Side-chain changes in a nanobody against a DUF2188 domain

The starting design was a nanobody modelled against a DUF2188 domain-containing protein from Alphaproteobacteria. Nothing was tested at the bench, so all structures and binding effects described here are computed predictions.

Target: MPRFEIIYSDEPTSRALSSDSVVARNRIDAADKAMAGLKYAQLQNGAKCYRVIDGHGMVVTRGPKDAARVDT

Starting nanobody: QVQLQESGGGLVQAGGSLRLSCAASAALSRFETVGWYRQAPGKERAAAAAAVGEDFTIAADSVKGRFTISRDNAKNTVYLQMNSLKPEDTAVYYCAAQDREDYDTIYWGQGTQVTVSS

A model of the two together, with the target as the first chain:
Amino acid sequence: MPRFEIIYSDEPTSRALSSDSVVARNRIDAADKAMAGLKYAQLQNGAKCYRVIDGHGMVVTRGPKDAARVDT
Amino acid sequence: QVQLQESGGGLVQAGGSLRLSCAASAALSRFETVGWYRQAPGKERAAAAAAVGEDFTIAADSVKGRFTISRDNAKNTVYLQMNSLKPEDTAVYYCAAQDREDYDTIYWGQGTQVTVSS
């Protein structure tokens, strides 16, 4: 299964407060793990956001509010 | 349309160093990820090193400790410092940048050749 990196931060694109390395089936599975890990990161360092990064360094998902999804 | 232009490639002996530059036609703050990707003859293009956001970096295991990515925001330029070069580092090196607002959009440079001789 592929490995993803997760950045936890207080703003969607701000400096990493912490990070994690996870094995997941796909970006959806990795996003589920990032959401679960965000609760722990928030308690540890106040993180509010995550970015999921694939093996090429590309952000493939971010949350909990996905900026690519427009709610107007 | 964003343009990326690589420079700094060339021929170097094993153990030597090179510094690659990637000049962007837009501010680096427009990008989520900027990185260096390499393709050796007969192989698929693969990540060498990338910077995500302002301070998170990743690198291939084969280059960890030898390659360092950095940026100069004032010059809209990303650098790859390559130290302790090995013949297996021989490849075309491409700069790539992921758009921050549309992370499905990736801009690519034309590539610069790095050749490391024994």

Residues are numbered sequentially along each chain, without an antibody numbering scheme. The nanobody sat around a target loop running from D54 to V59. Its T33 (CDR1), Y37 (framework) and Q98 (CDR3) hydrogen-bonded to the loop's backbone at G57, H56 and V59, respectively. CDR2 covered neighbouring target strands, CDR1 reached target R51, and CDR3 extended to target T13 and R62. Each variant was built on and compared with the current lead, initially this design.

F56G, in CDR2, gave a large predicted loss. The phenylalanine had lain across target strand residues E5, I7, S19 and I53, and with glycine no reliable complex emerged. Removing the ring probably left this partly hydrophobic surface uncovered.

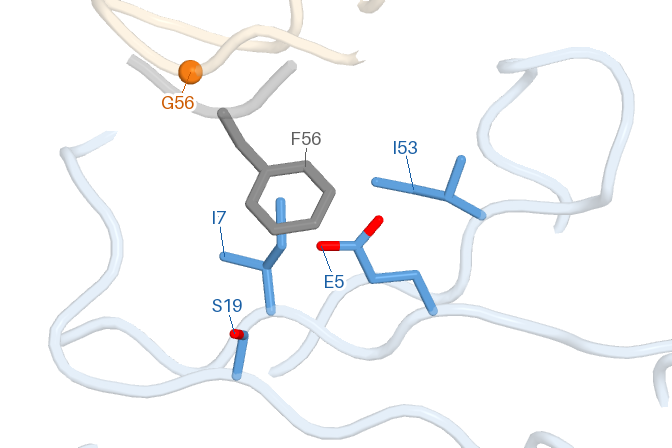
F56G near target E5, I7, S19 and I53, with the old side chain gray, the new one orange and target residues blue. Each close-up shows one of several predicted models, with close polar atoms joined by dashes; only those that persist from model to model count as bonds in the text.

With Q98M in CDR3, predicted binding was weaker, and the binder's placement became uncertain. Glutamine had rested against target M58 and V59 and hydrogen-bonded to the V59 backbone. Methionine is similar in size but lacks the amide, which suggests that polarity mattered here.

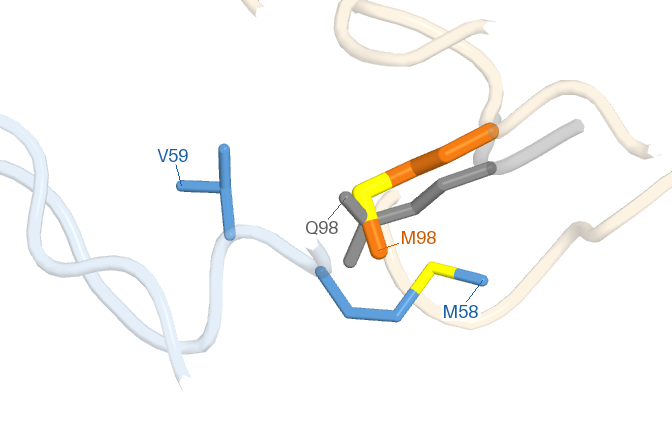
Q98M beside target M58 and V59.

E32R in CDR1 together with E101K in CDR3 was predicted to diminish binding sharply. E32 had formed a salt bridge with target R51 and touched V59, while E101 only grazed target R62. No dependable pose remained. Both substitutions put positive charge near arginines, but this variant could not separate their effects.

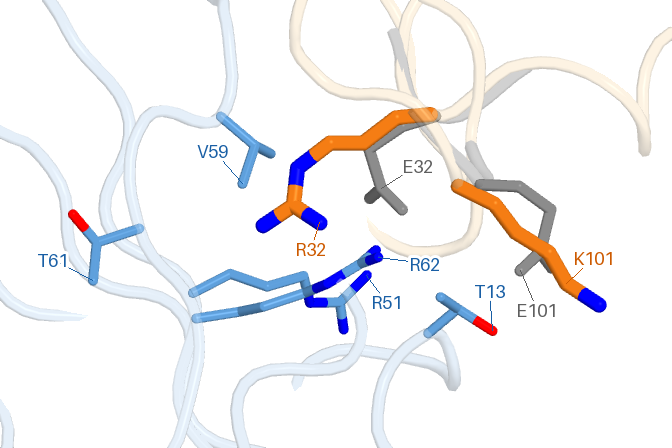
E32R and E101K, laid onto the earlier pose, near target R51, V59 and R62.

Pairing E32I with Q98M also brought a large predicted loss and left the docking unresolved. Neither hydrophobic replacement could supply the original polar link, to target R51 or to the V59 backbone. Since Q98M alone had cost less, losing the glutamate probably added to the damage.

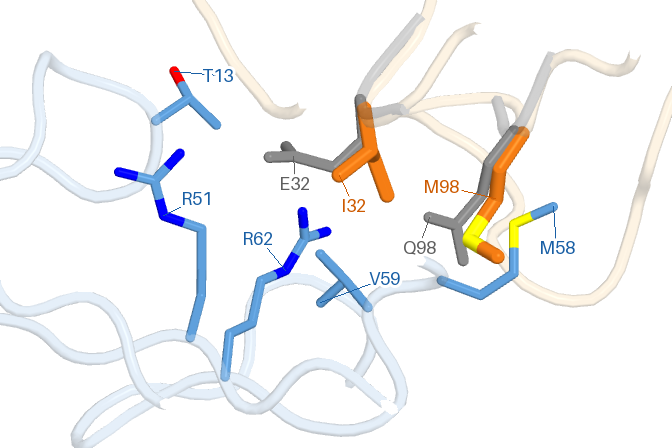
E32I and Q98M, laid onto the earlier pose, near target R51, M58 and V59.

E32R alone was expected to hurt badly, again with no trustworthy pose. This charge reversal was therefore sufficient without E101K. It likely replaced attraction to target R51 with repulsion.

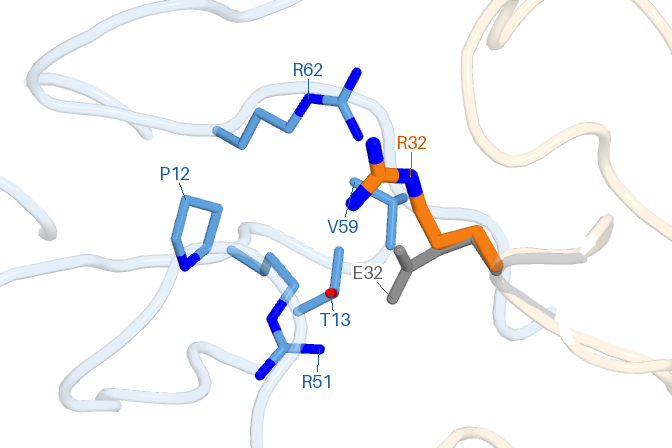
E32R, laid onto the earlier pose, near target R51 and V59.

I106L, in CDR3, left predicted binding essentially unchanged. Leucine leaned on target M58 as isoleucine had, so either branched shape seemed to suit the methionine. The current lead kept I106.

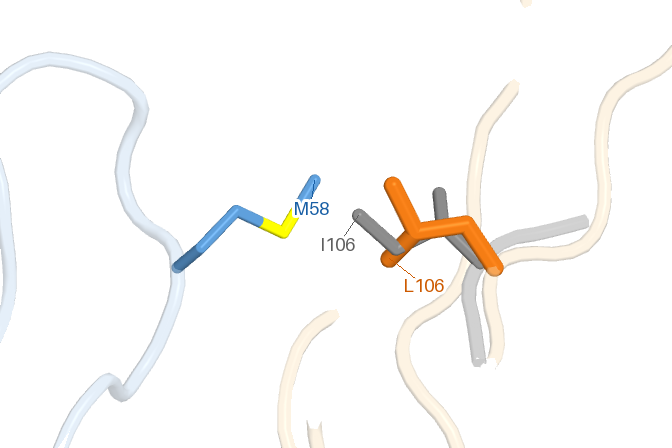
I106L beside target M58.

T33Q made little difference to predicted binding. Glutamine preserved the hydrogen bond to the target G57 backbone but gave up threonine's packing against G57 and M58. Elsewhere, binder V52 reached target V59, and a hydrogen bond to target R62 passed from binder R100 to Y103. These shifts may have balanced out, and T33 stayed.

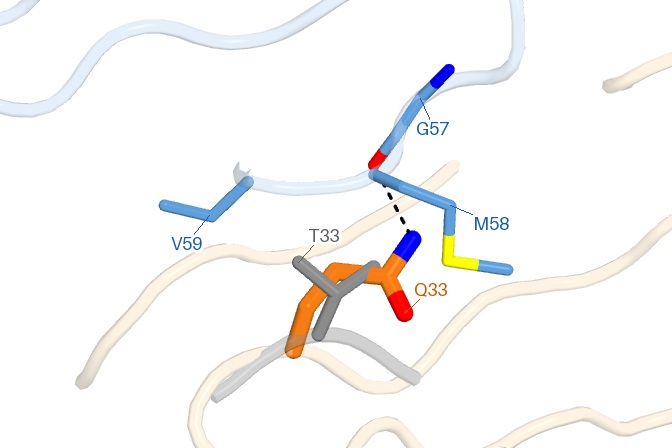
T33Q near target G57, M58 and V59.

Predicted binding was much weaker when T33Y was combined with I58Y in CDR2. Both original residues had touched target G57, and the variant could not be placed with confidence. Two aromatic rings may have crowded the loop, although neither can be blamed individually.

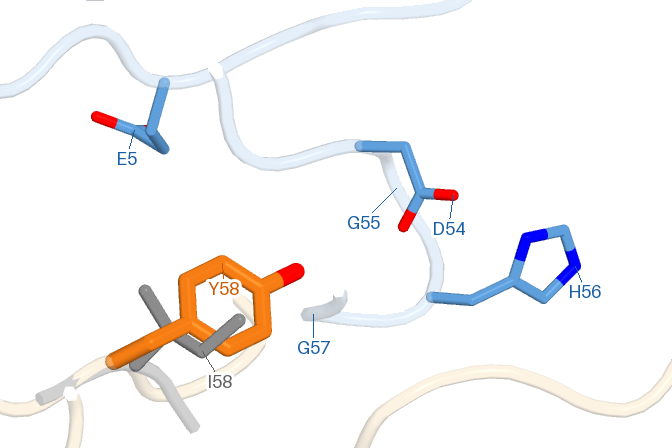
The I58Y substitution near target E5 and loop residues D54 to G57.

V52I, in CDR2, was predicted to be about neutral and was not kept. Isoleucine met the same target residues as valine, I7, I53 and G57, so its extra carbon found no new partner. Binder Y103 again took over from R100 in hydrogen bonding to target R62, and lost contact with V60.

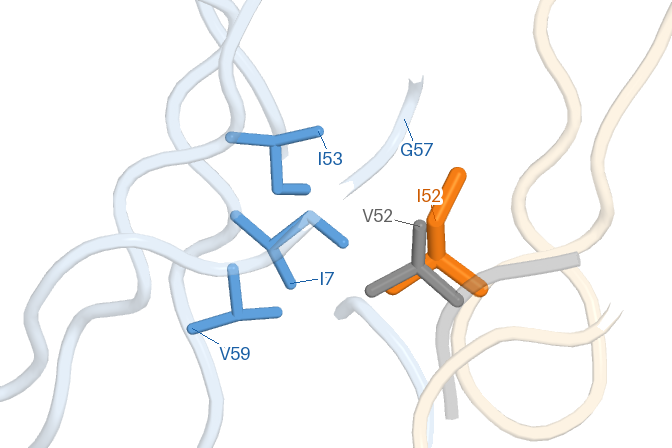
V52I among target I7, I53 and G57.

I58M produced a predicted gain and became the current lead. Isoleucine had touched only target G57, whereas methionine also reached E5 and I53. Its longer, flexible chain probably helped by spanning loop and strands. Binder Y103 also gained a hydrogen bond to target R62 and left V60, but the same shift had accompanied neutral V52I.

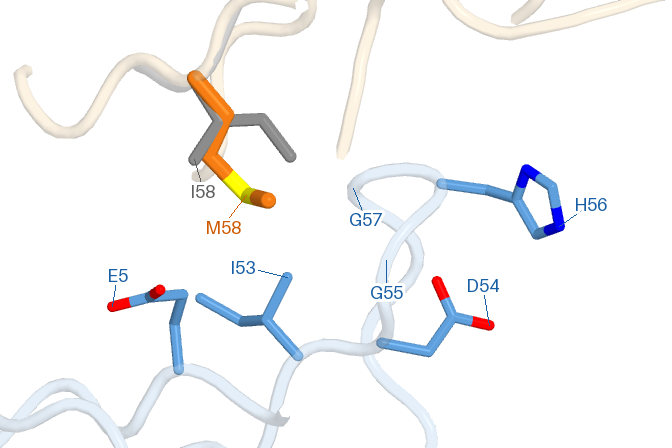
I58M near target E5, I53 and G57.

E32K with V52I was predicted to diminish binding greatly, and no convincing complex formed. Binder E32 had been paired with target R51, and binder V52 had contacted target I7 and I53. Because V52I was tolerated in the earlier lead, the lysine facing R51 was the likelier cause.

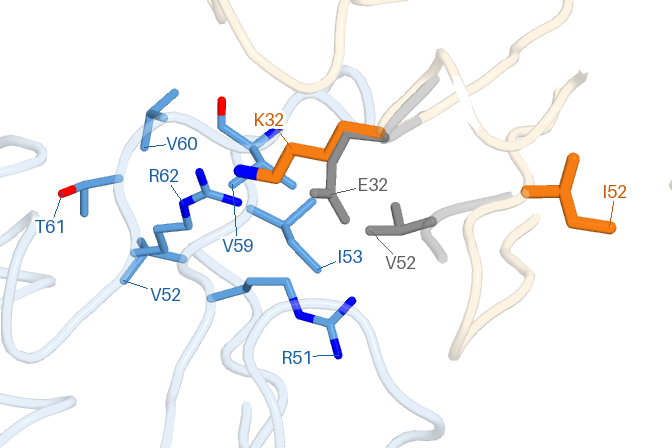
E32K and V52I, laid onto the earlier pose, near target R51, I53 and V59.

D55N, in CDR2, was expected to help and was carried forward. In the lead it was made from, aspartate had contacted target R15, formed a salt bridge with it and hydrogen-bonded to the A16 backbone. Asparagine gave up the salt bridge, kept the other interactions and added packing against A16. Binder E54 now touched R15, while binder V52 left target I7. A closer fit to this loop may have outweighed the lost charge pair.

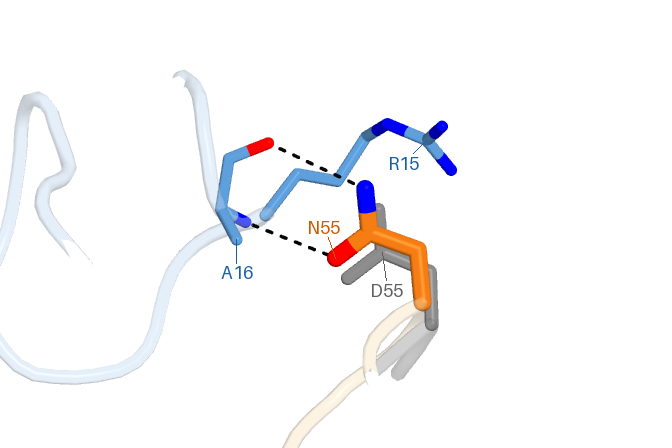
D55N beside target R15 and A16.

A96P, at the base of CDR3, gave a predicted loss. Proline pressed against target M58, which alanine had only brushed, but binder T33 lost its packing on target G57 and binder Y37 its packing on H56. The rigid ring may have disturbed how the loop was seated, so A96 stayed.

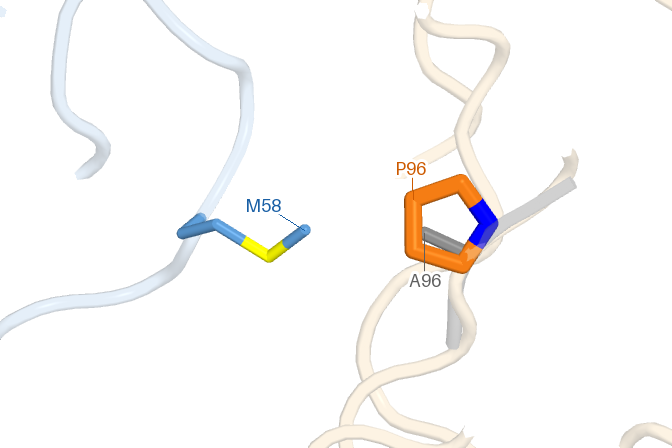
A96P beside target M58.

With T33R, predicted binding was far weaker and no clear pose was found. Threonine had hydrogen-bonded to the target G57 backbone and nestled against G57 and M58. Since glutamine had been tolerated, length alone is a poor explanation. Arginine's charge or bulkier tip may have been unsuitable.

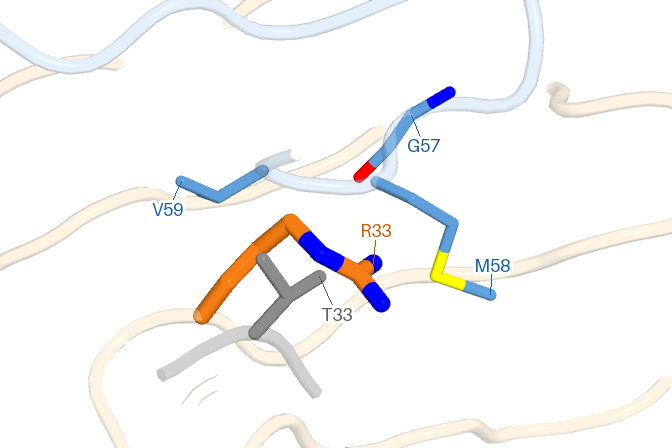
T33R near target G57, M58 and V59.

R100L and E101R, together in CDR3, were predicted to boost binding, and both entered the current lead. Leucine kept arginine's contact with target T13, though the backbone hydrogen bond to target R62 disappeared. Position 101 went from grazing R62 to having no consistent target partner. The contacts do not explain the gain, and neither substitution was tried alone.

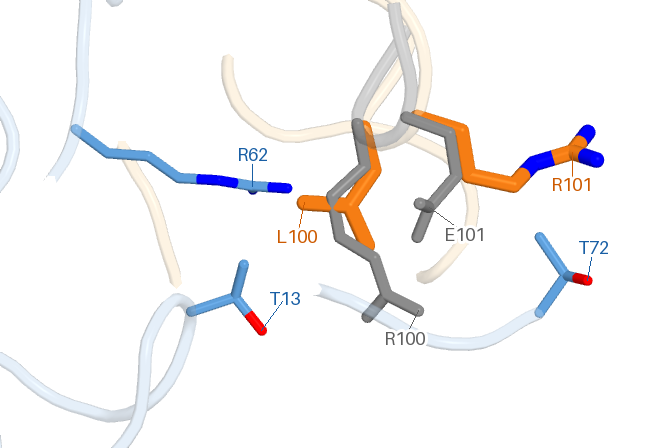
R100L and E101R near target T13 and R62.

I106L, repeated on this lead, again had no appreciable predicted effect. Both side chains contacted target M58, and isoleucine was retained.

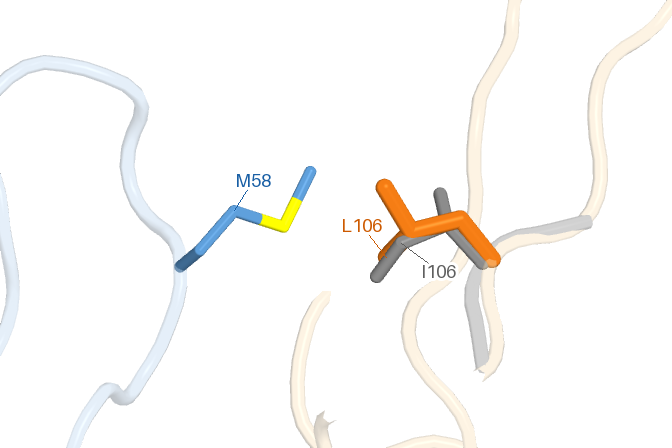
I106L next to target M58.

N55Q with Q98Y led to a large predicted loss, with no settled binding position. N55 had hydrogen-bonded to the backbone of target A16, and Q98 to that of V59. A longer amide and a bulky ring could each have upset such geometry, but their shares are unknown.

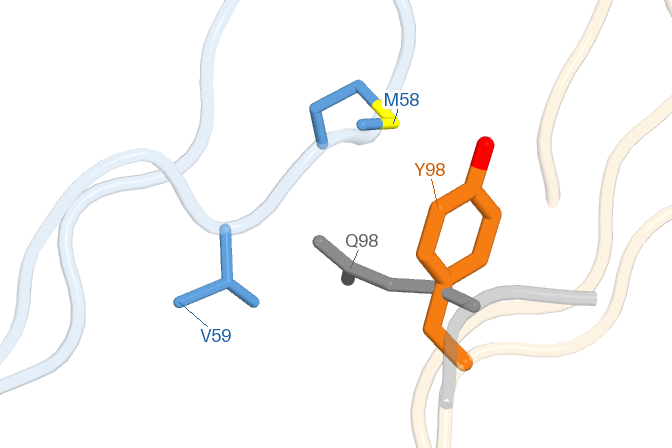
The Q98Y substitution beside target M58 and V59.

I106F was expected to hurt, and was not adopted. Phenylalanine still touched target M58, so the contacts alone offer no explanation. Given that leucine was tolerated, the larger, flat ring may have fitted less well.

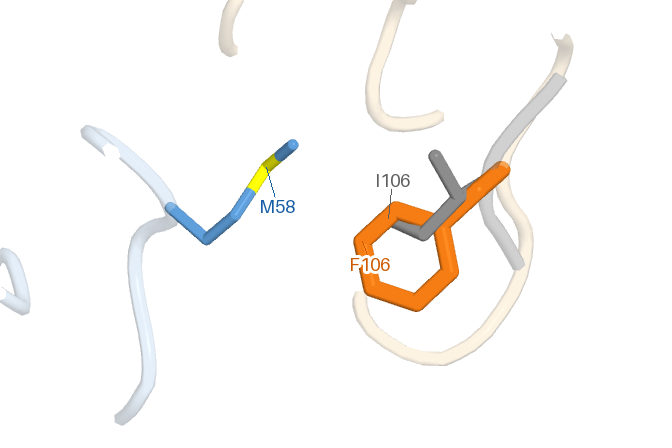
I106F beside target M58.

For F56L, predicted binding was much weaker. Of the ring's four target partners, leucine kept I7 and lost E5, S19 and I53. Binder V52 picked up target G57 and binder M58 picked up target I53, without making up the loss. Together with F56G, this suggests that the site needed the breadth of the ring.

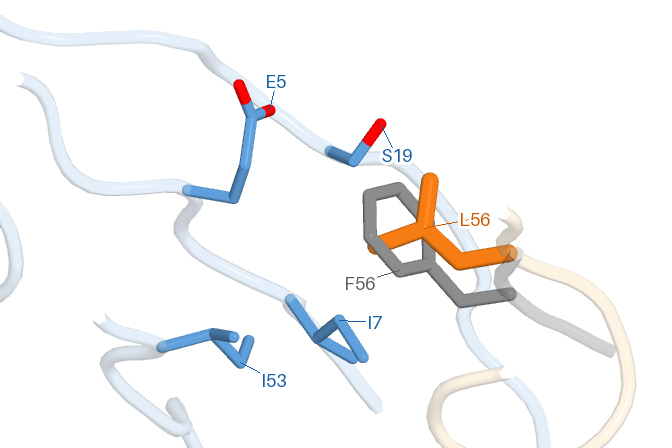
F56L near target E5, I7, S19 and I53.

The best design overall carried D55N, I58M, R100L and E101R. Its modelled interface was confident, including a salt bridge from binder E54 to target R15, and its predicted binding was far stronger than that of the starting design.

Final nanobody: QVQLQESGGGLVQAGGSLRLSCAASAALSRFETVGWYRQAPGKERAAAAAAVGENFTMAADSVKGRFTISRDNAKNTVYLQMNSLKPEDTAVYYCAAQDLRDYDTIYWGQGTQVTVSS

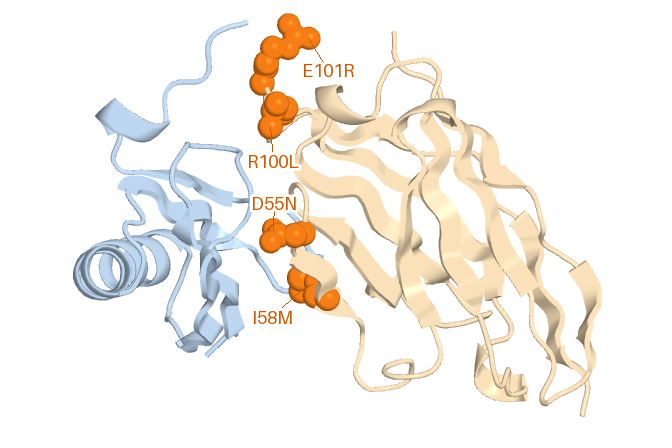
The whole final complex, with the target pale blue, the binder pale orange and side chains that differ from the start as orange spheres.

For this target, the predictions favor an acidic residue at binder position 32 facing target R51, and a broad aromatic ring at binder 56 over target E5, I7, S19 and I53. They favor polar partners for the backbone of the target's H56 to V59 stretch: threonine or glutamine at binder 33, glutamine at 98, and the tyrosine at 37, which was never varied. Methionine is preferred at binder 58, between the target's loop and strands, and asparagine at 55, beside target R15 and A16. Medium aliphatic side chains suit binder 52 and 106, while L100 and R101 are supported only as a pair.

The predictions argue against positive charge at binder 32, arginine at 33, a smaller side chain at 56, proline at 96, methionine at 98 and phenylalanine at 106. They also disfavor the combinations T33Y with I58Y and N55Q with Q98Y, each of which enlarged side chains beside the target's backbone.